The target was a nucleotidyltransferase family protein from Helicobacter.

Target sequence: MRSELYLAYQKTTKGREMTTEQNNILSYLAVLKPELEKVGVTKLGLFGSYAKGNTHHNSDIDIVYEIDFDRFKNTIGGGFKYLVFFDKLQQQIQQQFNTDVDLCDASSMPLDKKETLLQGAIYV

Starting antibody Fv, with each chain numbered sequentially: VH: EVQLVQSGAEVKKPGSSVKVSCKASGGPFGLFAISWVRQAPGQGLEWMGGINLLNGTANYAQKFQGRVTITADESTSTAYMELSSLRSEDTAVYYCARSFNLSSGFDIWGQGTLVTVSS VL: NFMLTQPHSVSESPGKTVTISCTRSSGSIGSGNVYWYQQRPGSAPTTVIYRDTKRPSGVPDRFSGSIDSSSNSASLTISGLKTEDEADYYCQSYDSSLKAVVFGGGTKLTVL

Predicted starting complex, target first:
Amino acid sequence: MRSELYLAYQKTTKGREMTTEQNNILSYLAVLKPELEKVGVTKLGLFGSYAKGNTHHNSDIDIVYEIDFDRFKNTIGGGFKYLVFFDKLQQQIQQQFNTDVDLCDASSMPLDKKETLLQGAIYV
Amino acid sequence: EVQLVQSGAEVKKPGSSVKVSCKASGGPFGLFAISWVRQAPGQGLEWMGGINLLNGTANYAQKFQGRVTITADESTSTAYMELSSLRSEDTAVYYCARSFNLSSGFDIWGQGTLVTVSS
Amino acid sequence: NFMLTQPHSVSESPGKTVTISCTRSSGSIGSGNVYWYQQRPGSAPTTVIYRDTKRPSGVPDRFSGSIDSSSNSASLTISGLKTEDEADYYCQSYDSSLKAVVFGGGTKLTVL
Repeated sequence: MRSELYLAYQKTTKGREMTTEQNNILSYLAVLKPELEKVGVTKLGLFGSYAKGNTHHNSDIDIVYEIDFDRFKNTIGGGFKYLVFFDKLQQQIQQQFNTDVDLCDASSMPLDKKETLLQGAIYV
Repeated sequence: EVQLVQSGAEVKKPGSSVKVSCKASGGPFGLFAISWVRQAPGQGLEWMGGINLLNGTANYAQKFQGRVTITADESTSTAYMELSSLRSEDTAVYYCARSFNLSSGFDIWGQGTLVTVSS
Repeated sequence: NFMLTQPHSVSESPGKTVTISCTRSSGSIGSGNVYWYQQRPGSAPTTVIYRDTKRPSGVPDRFSGSIDSSSNSASLTISGLKTEDEADYYCQSYDSSLKAVVFGGGTKLTVL
């Protein structure tokens, strides 16, 4: 079986060059994605300046996800456990890249907002 | 895929201690829970304890309280189980197993570590 | 605090259906989720049922789980029995007051 990273990478990056930094981030998200899917994460991607390749000093890594909350509740738990889980996930990604990370839950985001705010997003 | 790879078989004398390791590979560490389950020859599965890596809290079965210590090292993606004051009755295969939290069941099991306690 | 009791062994012919029971000694079976594991000789356990009735990916749909509140028990049912289903089967639940995992004693399934 070909990994979801490989297929997603080919789909989102065909015909353009990716920076080494973008590739490193996307490769790490692809390692996380299969396990996050088990607890209800349905989409995981990079957006913002890192996805567009135009970062500057102190740019945050912007990561978007969507989640099936019922599945998350039935695996990890609800309430404060949601906040603790994603806070720790954010910390782990920050430690991996020594860069501030913003996680964005787009589960309830209207489609027109997704097309505006998440333009250029690269999903794994 | 995520795999749990355990340290190799051990032969121990009564009264000593054993520390078995469980390394996660191929996926995240620190978001879920790791339990230790043993199985004596010809016997069933026996939960010894577990650690919730999300917050670092460990719980132990009453039978093993005071003899077992479960820890984790996030930098090496490794959980440990140390059992002290070994007796011949502690001869068993020791498994680590992952769950999404301590109250849920297990989705990934290590290969097992045989610990033999004999004089 | 509570025990999970399973029959020591069950047997049935290929193509038939077998049911393995898991009876909780005190408190309601419905107060916690029940999980089922298959263990073939010389191998680590694998999960065949989680959260009472659900199958992990890759587990055939001939495996099913159920809860019976009136007998305070859970059951694993294997239909269309195959020789490869010969294994030990364990149920498992959680005791929230002790914060402890509880396994049943295990059932040896023989396919005749």

All structures and effects on binding described here were a prediction model's plausible guesses, and none was measured.

The first mutant paired heavy-chain F100Q with light-chain R51H, and much weaker binding was computed for it than for the starting design. Heavy-chain F100, in CDR-H3, had rested against target K38, V39 and T75, while light-chain R51, in CDR-L2, had met target N74. The mutant could not be placed reliably on the target. Trading an aromatic ring for a polar amide probably cost hydrophobic contact, though either swap could have contributed. The starting design remained the template, the best design so far and the base for further swaps.

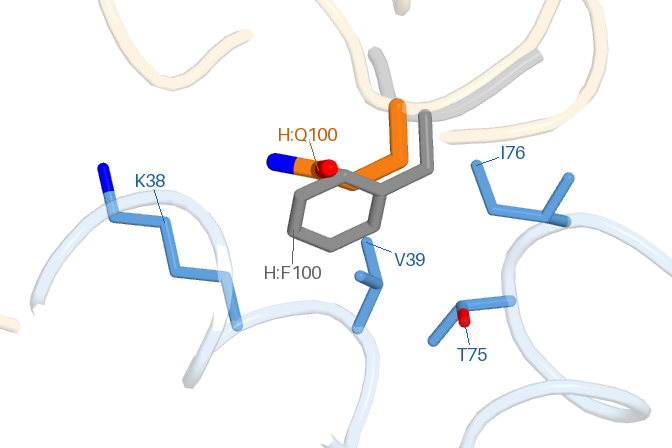
Heavy-chain F100Q is shown with the old side chain in gray, the new one in orange, and target K38, V39, T75 and I76 in blue. Each close-up shows one of several predicted models, with close polar atoms joined by dashes; some don't hold up in repeat predictions, and the text doesn't count them.

Heavy-chain P28L, in CDR-H1, was predicted to show stronger binding than the template. Proline had lain against L32 and E35 on a target helix; leucine kept those contacts and also reached target L36. The longer nonpolar side chain presumably covered more of the helix's hydrophobic face. This mutant became the template.

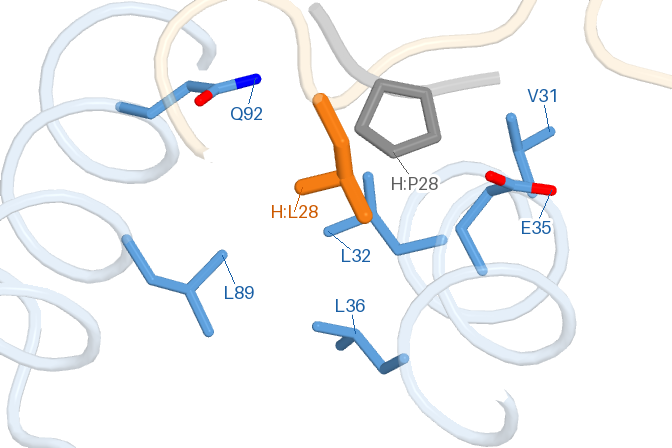
Heavy-chain P28L is shown with target V31, L32, E35, L36, L89 and Q92.

One would have expected heavy-chain F29H/F100S to bind far more weakly than the template. Heavy-chain F29, in CDR-H1, had only grazed target Q92, whereas F100 had covered target K38, V39 and T75. No dependable bound arrangement emerged. Serine seemed too small and polar to replace the ring, but its effect could not be separated from that of F29H.

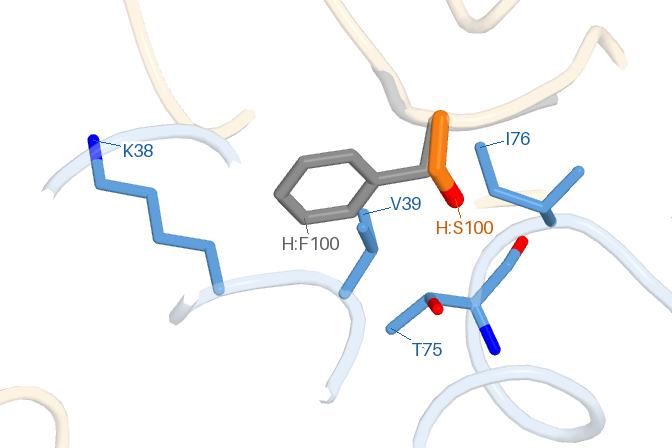
Heavy-chain F100S, laid onto the template's pose, appears beside target K38, V39, T75 and I76.

For heavy-chain G27T/F100N, predicted binding went sharply downward. Heavy-chain G27, in CDR-H1, had brushed target Q92, and the mutant's position was too uncertain to assign new contacts. Asparagine put another polar group where the ring had met target V39 and its neighbours. Threonine may also have restricted the loop, since glycine allows backbone angles that other residues rarely adopt.

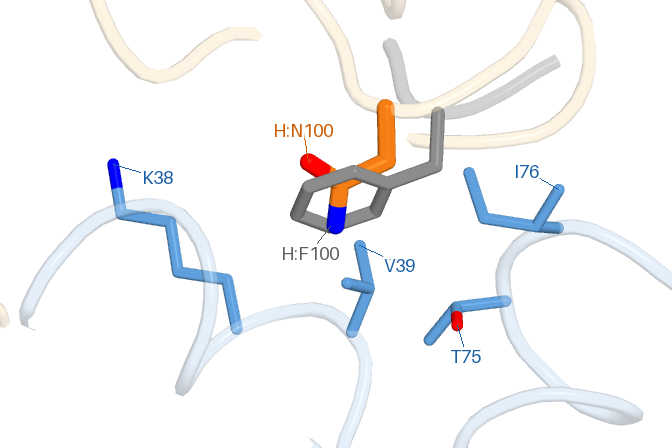
Heavy-chain F100N is drawn with target K38, V39, T75 and I76.

Heavy-chain F32Y/L53P/N101T was computed to weaken binding. In CDR-H1, Y32 kept phenylalanine's contacts with target I76 and F85, added V39, and hydrogen-bonded to the target E35 backbone. In CDR-H2, however, P53 lost leucine's backbone hydrogen bond to target K88. In CDR-H3, T101 leaned on target I76 but lacked asparagine's hydrogen bond to the target T75 backbone.

Elsewhere, heavy-chain F29 gained a backbone hydrogen bond to target Q92, while heavy-chain G30 lost its own to target K88 and heavy-chain D107 lost its salt bridge with target K38. The losses apparently outweighed the gains, and the template was kept.

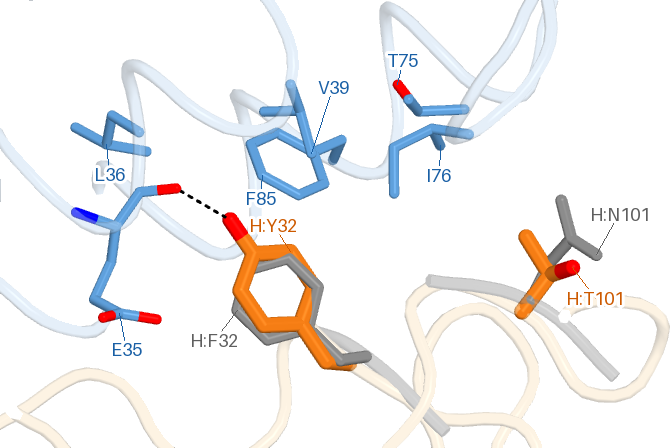
Heavy-chain F32Y and N101T are shown among target E35, L36, V39, T75, I76 and F85.

The heavy-chain G26M/F29H mutant was predicted to show much weaker binding than the template. These CDR-H1 positions had made only glancing contact, G26 with target V31 and F29 with target Q92, yet the mutant had no trustworthy placement. Such light contacts did not explain the result; a change in loop shape was one possibility.

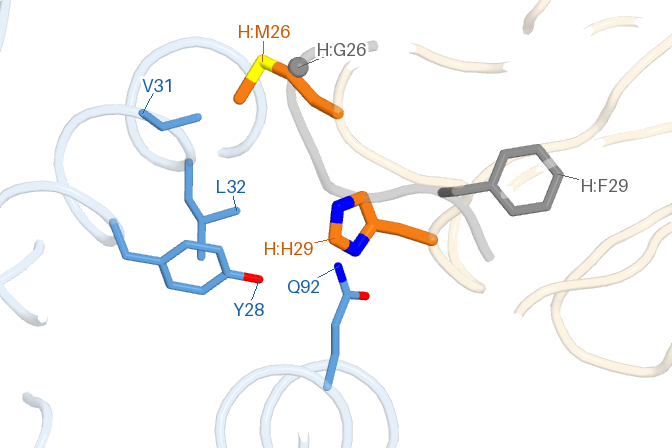
Heavy-chain G26M and F29H, laid onto the template's pose, appear with target Y28, V31, L32 and Q92.

Heavy-chain G26V/F100K/D107S was expected to bind far more weakly than the template. It replaced the glycine near target V31, the ring against target K38, V39 and T75, and the CDR-H3 aspartate paired with target K38. New contacts could not be read with confidence. Adding a positive charge near that target lysine while removing its negative partner was plausibly unfavorable.

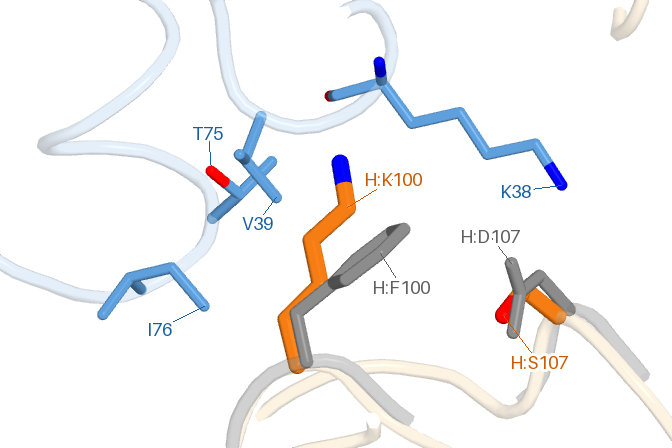
Heavy-chain F100K and D107S, laid onto the template's pose, appear with target K38, V39, T75 and I76.

With heavy-chain N55M/D107E, the predicted direction of binding was upward. N55, in CDR-H2, had made no consistent contact, whereas methionine lightly touched target K81 and V84. Heavy-chain E107 preserved the salt bridge with target K38. Glutamate's extra reach may have suited that pairing, or methionine may have added a little nonpolar contact. Neither swap was tested alone, and both entered the template.

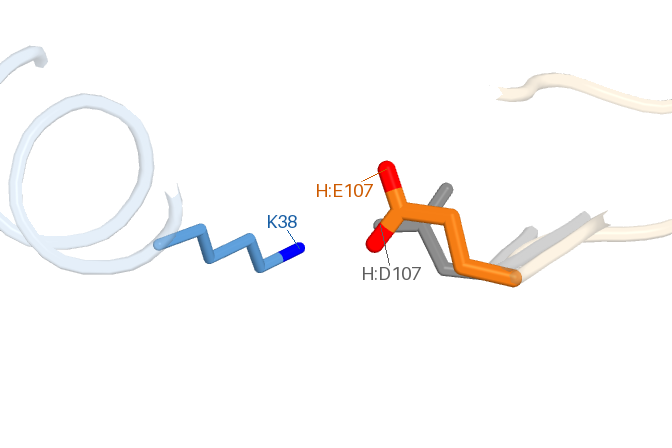
Heavy-chain D107E is shown beside target K38.

For heavy-chain R98Y, the computed result was much weaker binding. This CDR-H3 arginine had formed a salt bridge with target E35, despite lying near the like-charged target K38. Tyrosine offered E35 only a hydrogen bond, and the salt bridge between heavy-chain E107 and target K38 also disappeared. A new hydrogen bond from heavy-chain N101 to the target I76 backbone did not compensate. Arginine therefore seemed to support a small network of charges.

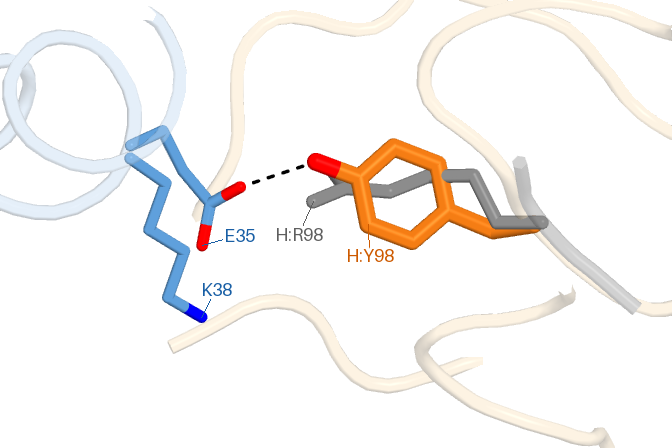
Heavy-chain R98Y is drawn with target E35 and K38.

Heavy-chain F32K/L54V/R98E was predicted to show far weaker binding than the template. K32 exchanged contact with target I76 for a salt bridge with target E35, while E98 lost arginine's bridge and found no stable partner. In CDR-H2, the shorter V54 retained target V84 but lost F85. Heavy-chain F100 and N101 both let go of target T75, with N101 bonding to the target I76 backbone instead. Pairing E35 from another position apparently could not offset these losses.

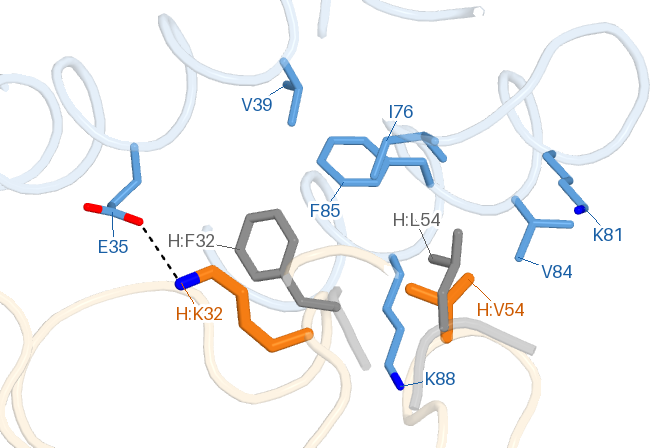
Heavy-chain F32K and L54V are shown with target E35, V39, I76, K81, V84, F85 and K88.

One would have expected heavy-chain R98H to bind more weakly than the template. Histidine, shorter than arginine and mostly uncharged, only skimmed target E35. Heavy-chain F32 gained contact with that glutamate, and heavy-chain N101 gained a hydrogen bond to the target I76 backbone. Unlike tyrosine, histidine left the bridge between heavy-chain E107 and target K38 intact, which may explain the smaller penalty.

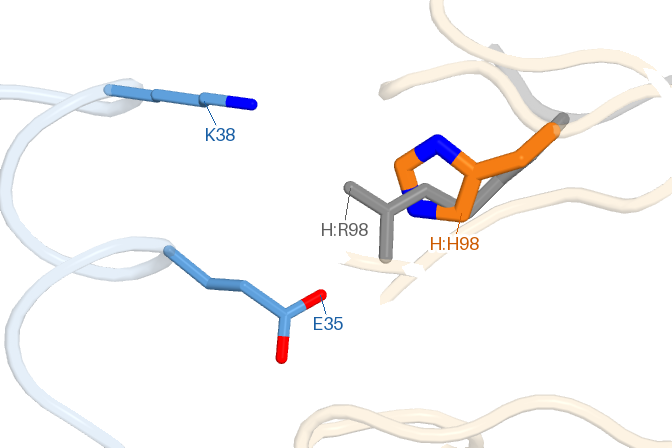
Heavy-chain R98H appears beside target E35 and K38.

When heavy-chain R98H/N101W was combined with light-chain R51H, predicted binding fell steeply. The original residues had supplied the salt bridge to target E35, the hydrogen bond to the target T75 backbone and the contact with target N74. No convincing complex was obtained. Because R98H alone had cost less, the bulky tryptophan, the light-chain swap or both probably added to the loss.

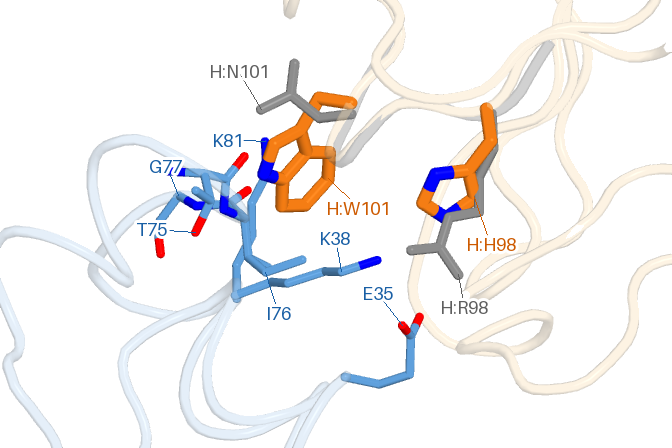
Heavy-chain R98H and N101W, laid onto the template's pose, appear with target E35, K38, T75, I76, G77 and K81.

Heavy-chain F32L together with light-chain K54T/K99E gave tighter computed binding. Leucine only brushed target I76, where phenylalanine had sat more closely, and heavy-chain L28 lost its contact with target L32. Light-chain positions 54 and 99, in CDR-L2 and CDR-L3, had no lasting target contact before or after. The contacts thus did not explain the gain, although a less positive antibody might have suited a site bearing several lysines. All three swaps were carried into the template.

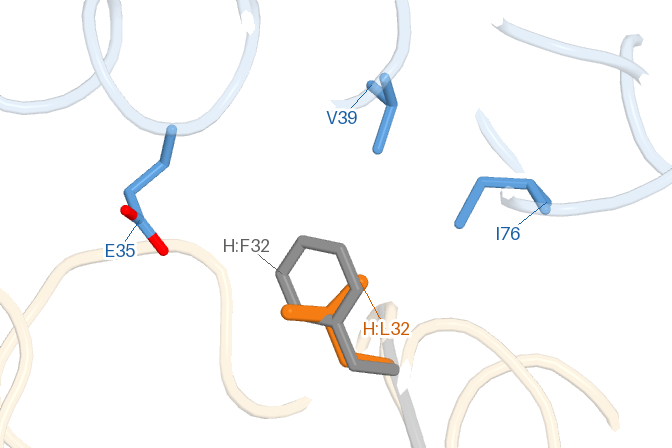
Heavy-chain F32L is shown with target E35, V39 and I76.

The heavy-chain M55W mutant was predicted to show weaker binding than this template. Methionine had lightly touched target K81 and V84, while tryptophan pressed against K81 alone. Closer contact brought no benefit, perhaps because the large, rigid ring fitted this edge of the site less well than a flexible chain. Methionine stayed.

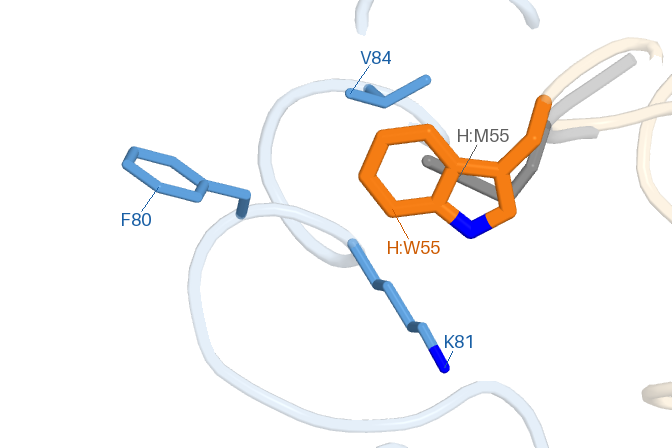
Heavy-chain M55W is drawn with target F80, K81 and V84.

Heavy-chain F100M with light-chain R51N was expected to hold the target more weakly than the template did. Methionine kept target K38 and T75 but exchanged V39 for I76, and light-chain N51 no longer reached target N74. The complex could still be placed, unlike those with polar residues at heavy-chain position 100, suggesting that a nonpolar chain partly substituted for the ring. Either swap could have caused the decline.

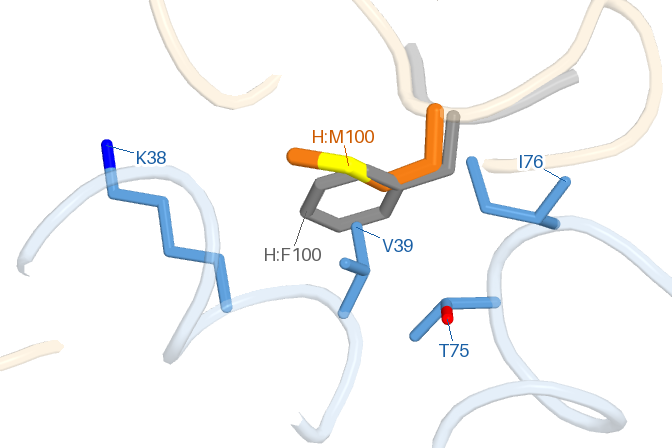
Heavy-chain F100M appears with target K38, V39, T75 and I76.

For heavy-chain R98S/F100Q/N101I, modelled binding moved far downward. These CDR-H3 swaps removed the charge paired with target E35, the ring against target K38, V39 and T75, and the amide bonded to the target T75 backbone. The mutant had no well-defined position on the target, probably because so much of the loop's chemistry changed at once.

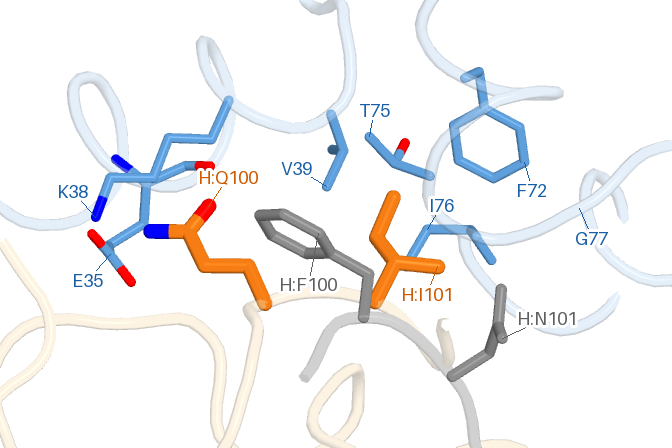
Heavy-chain F100Q and N101I, laid onto the template's pose, appear with target E35, K38, V39, F72, T75, I76 and G77.

Heavy-chain R98G/F100M was computed to bind much more weakly than the template, and its placement was unreliable. Glycine left no side chain to pair with target E35, and methionine again replaced the ring beside target V39. Since the earlier mutant containing F100M had kept a defined complex, losing arginine probably mattered considerably, though this pair did not isolate it.

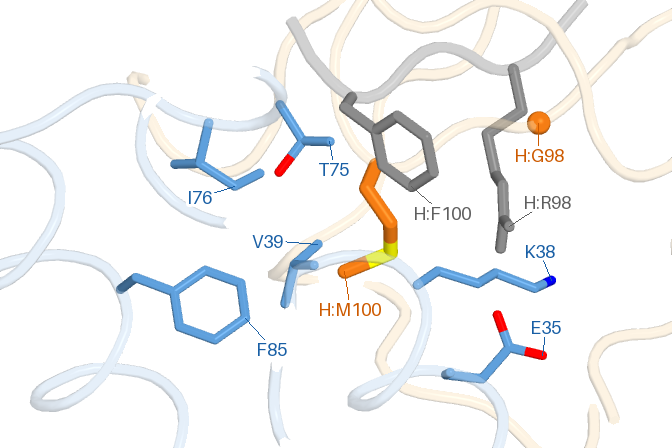
Heavy-chain R98G and F100M are shown with target E35, K38, V39, T75, I76 and F85.

The best design overall carried heavy-chain P28L/F32L/N55M/D107E and light-chain K54T/K99E. It was predicted to bind far better than the starting antibody, with a confidently modelled interface.

Final sequence: VH: EVQLVQSGAEVKKPGSSVKVSCKASGGLFGLLAISWVRQAPGQGLEWMGGINLLMGTANYAQKFQGRVTITADESTSTAYMELSSLRSEDTAVYYCARSFNLSSGFEIWGQGTLVTVSS VL: NFMLTQPHSVSESPGKTVTISCTRSSGSIGSGNVYWYQQRPGSAPTTVIYRDTTRPSGVPDRFSGSIDSSSNSASLTISGLKTEDEADYYCQSYDSSLEAVVFGGGTKLTVL

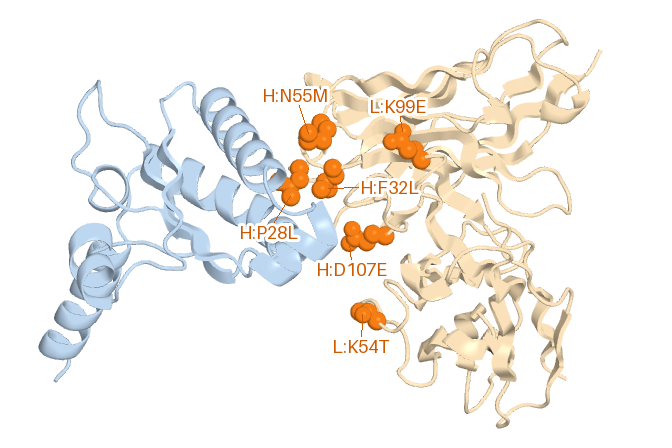
The whole final complex is shown with the target in pale blue, the antibody in pale orange, and side chains that differ from the start as orange spheres.

Taken together, the predictions favored a binder that met this target's helices mainly through the heavy chain. In CDR-H3, they favored arginine at 98 for target E35, an acidic residue at 107 for target K38, and phenylalanine at 100 against target K38, V39 and T75. Asparagine at heavy-chain 101 supplied a hydrogen bond to the target T75 backbone. The case for arginine was the most direct, because the other three positions were changed only in combinations.

Around that loop, the favored heavy chain used nonpolar side chains: L28 against target E35 and L36, L31 against target F85, K88 and L89, and L54 against target V84 and F85. Target K88 was also held by the backbones of heavy-chain G30 and L53 and by a salt bridge from heavy-chain framework residue E74. The heavy-chain G27 backbone bonded to target Q92, and light-chain R51 lay against target N74.

The predictions argued against replacing heavy-chain R98 or putting tryptophan at heavy-chain 55. They also disfavored every combination that placed a polar or charged residue at heavy-chain 100, or that altered heavy-chain G26, G27 or F29. New contacts were not enough in themselves: the favored designs all kept the salt bridges to target E35 and K38 and the aromatic ring beside them.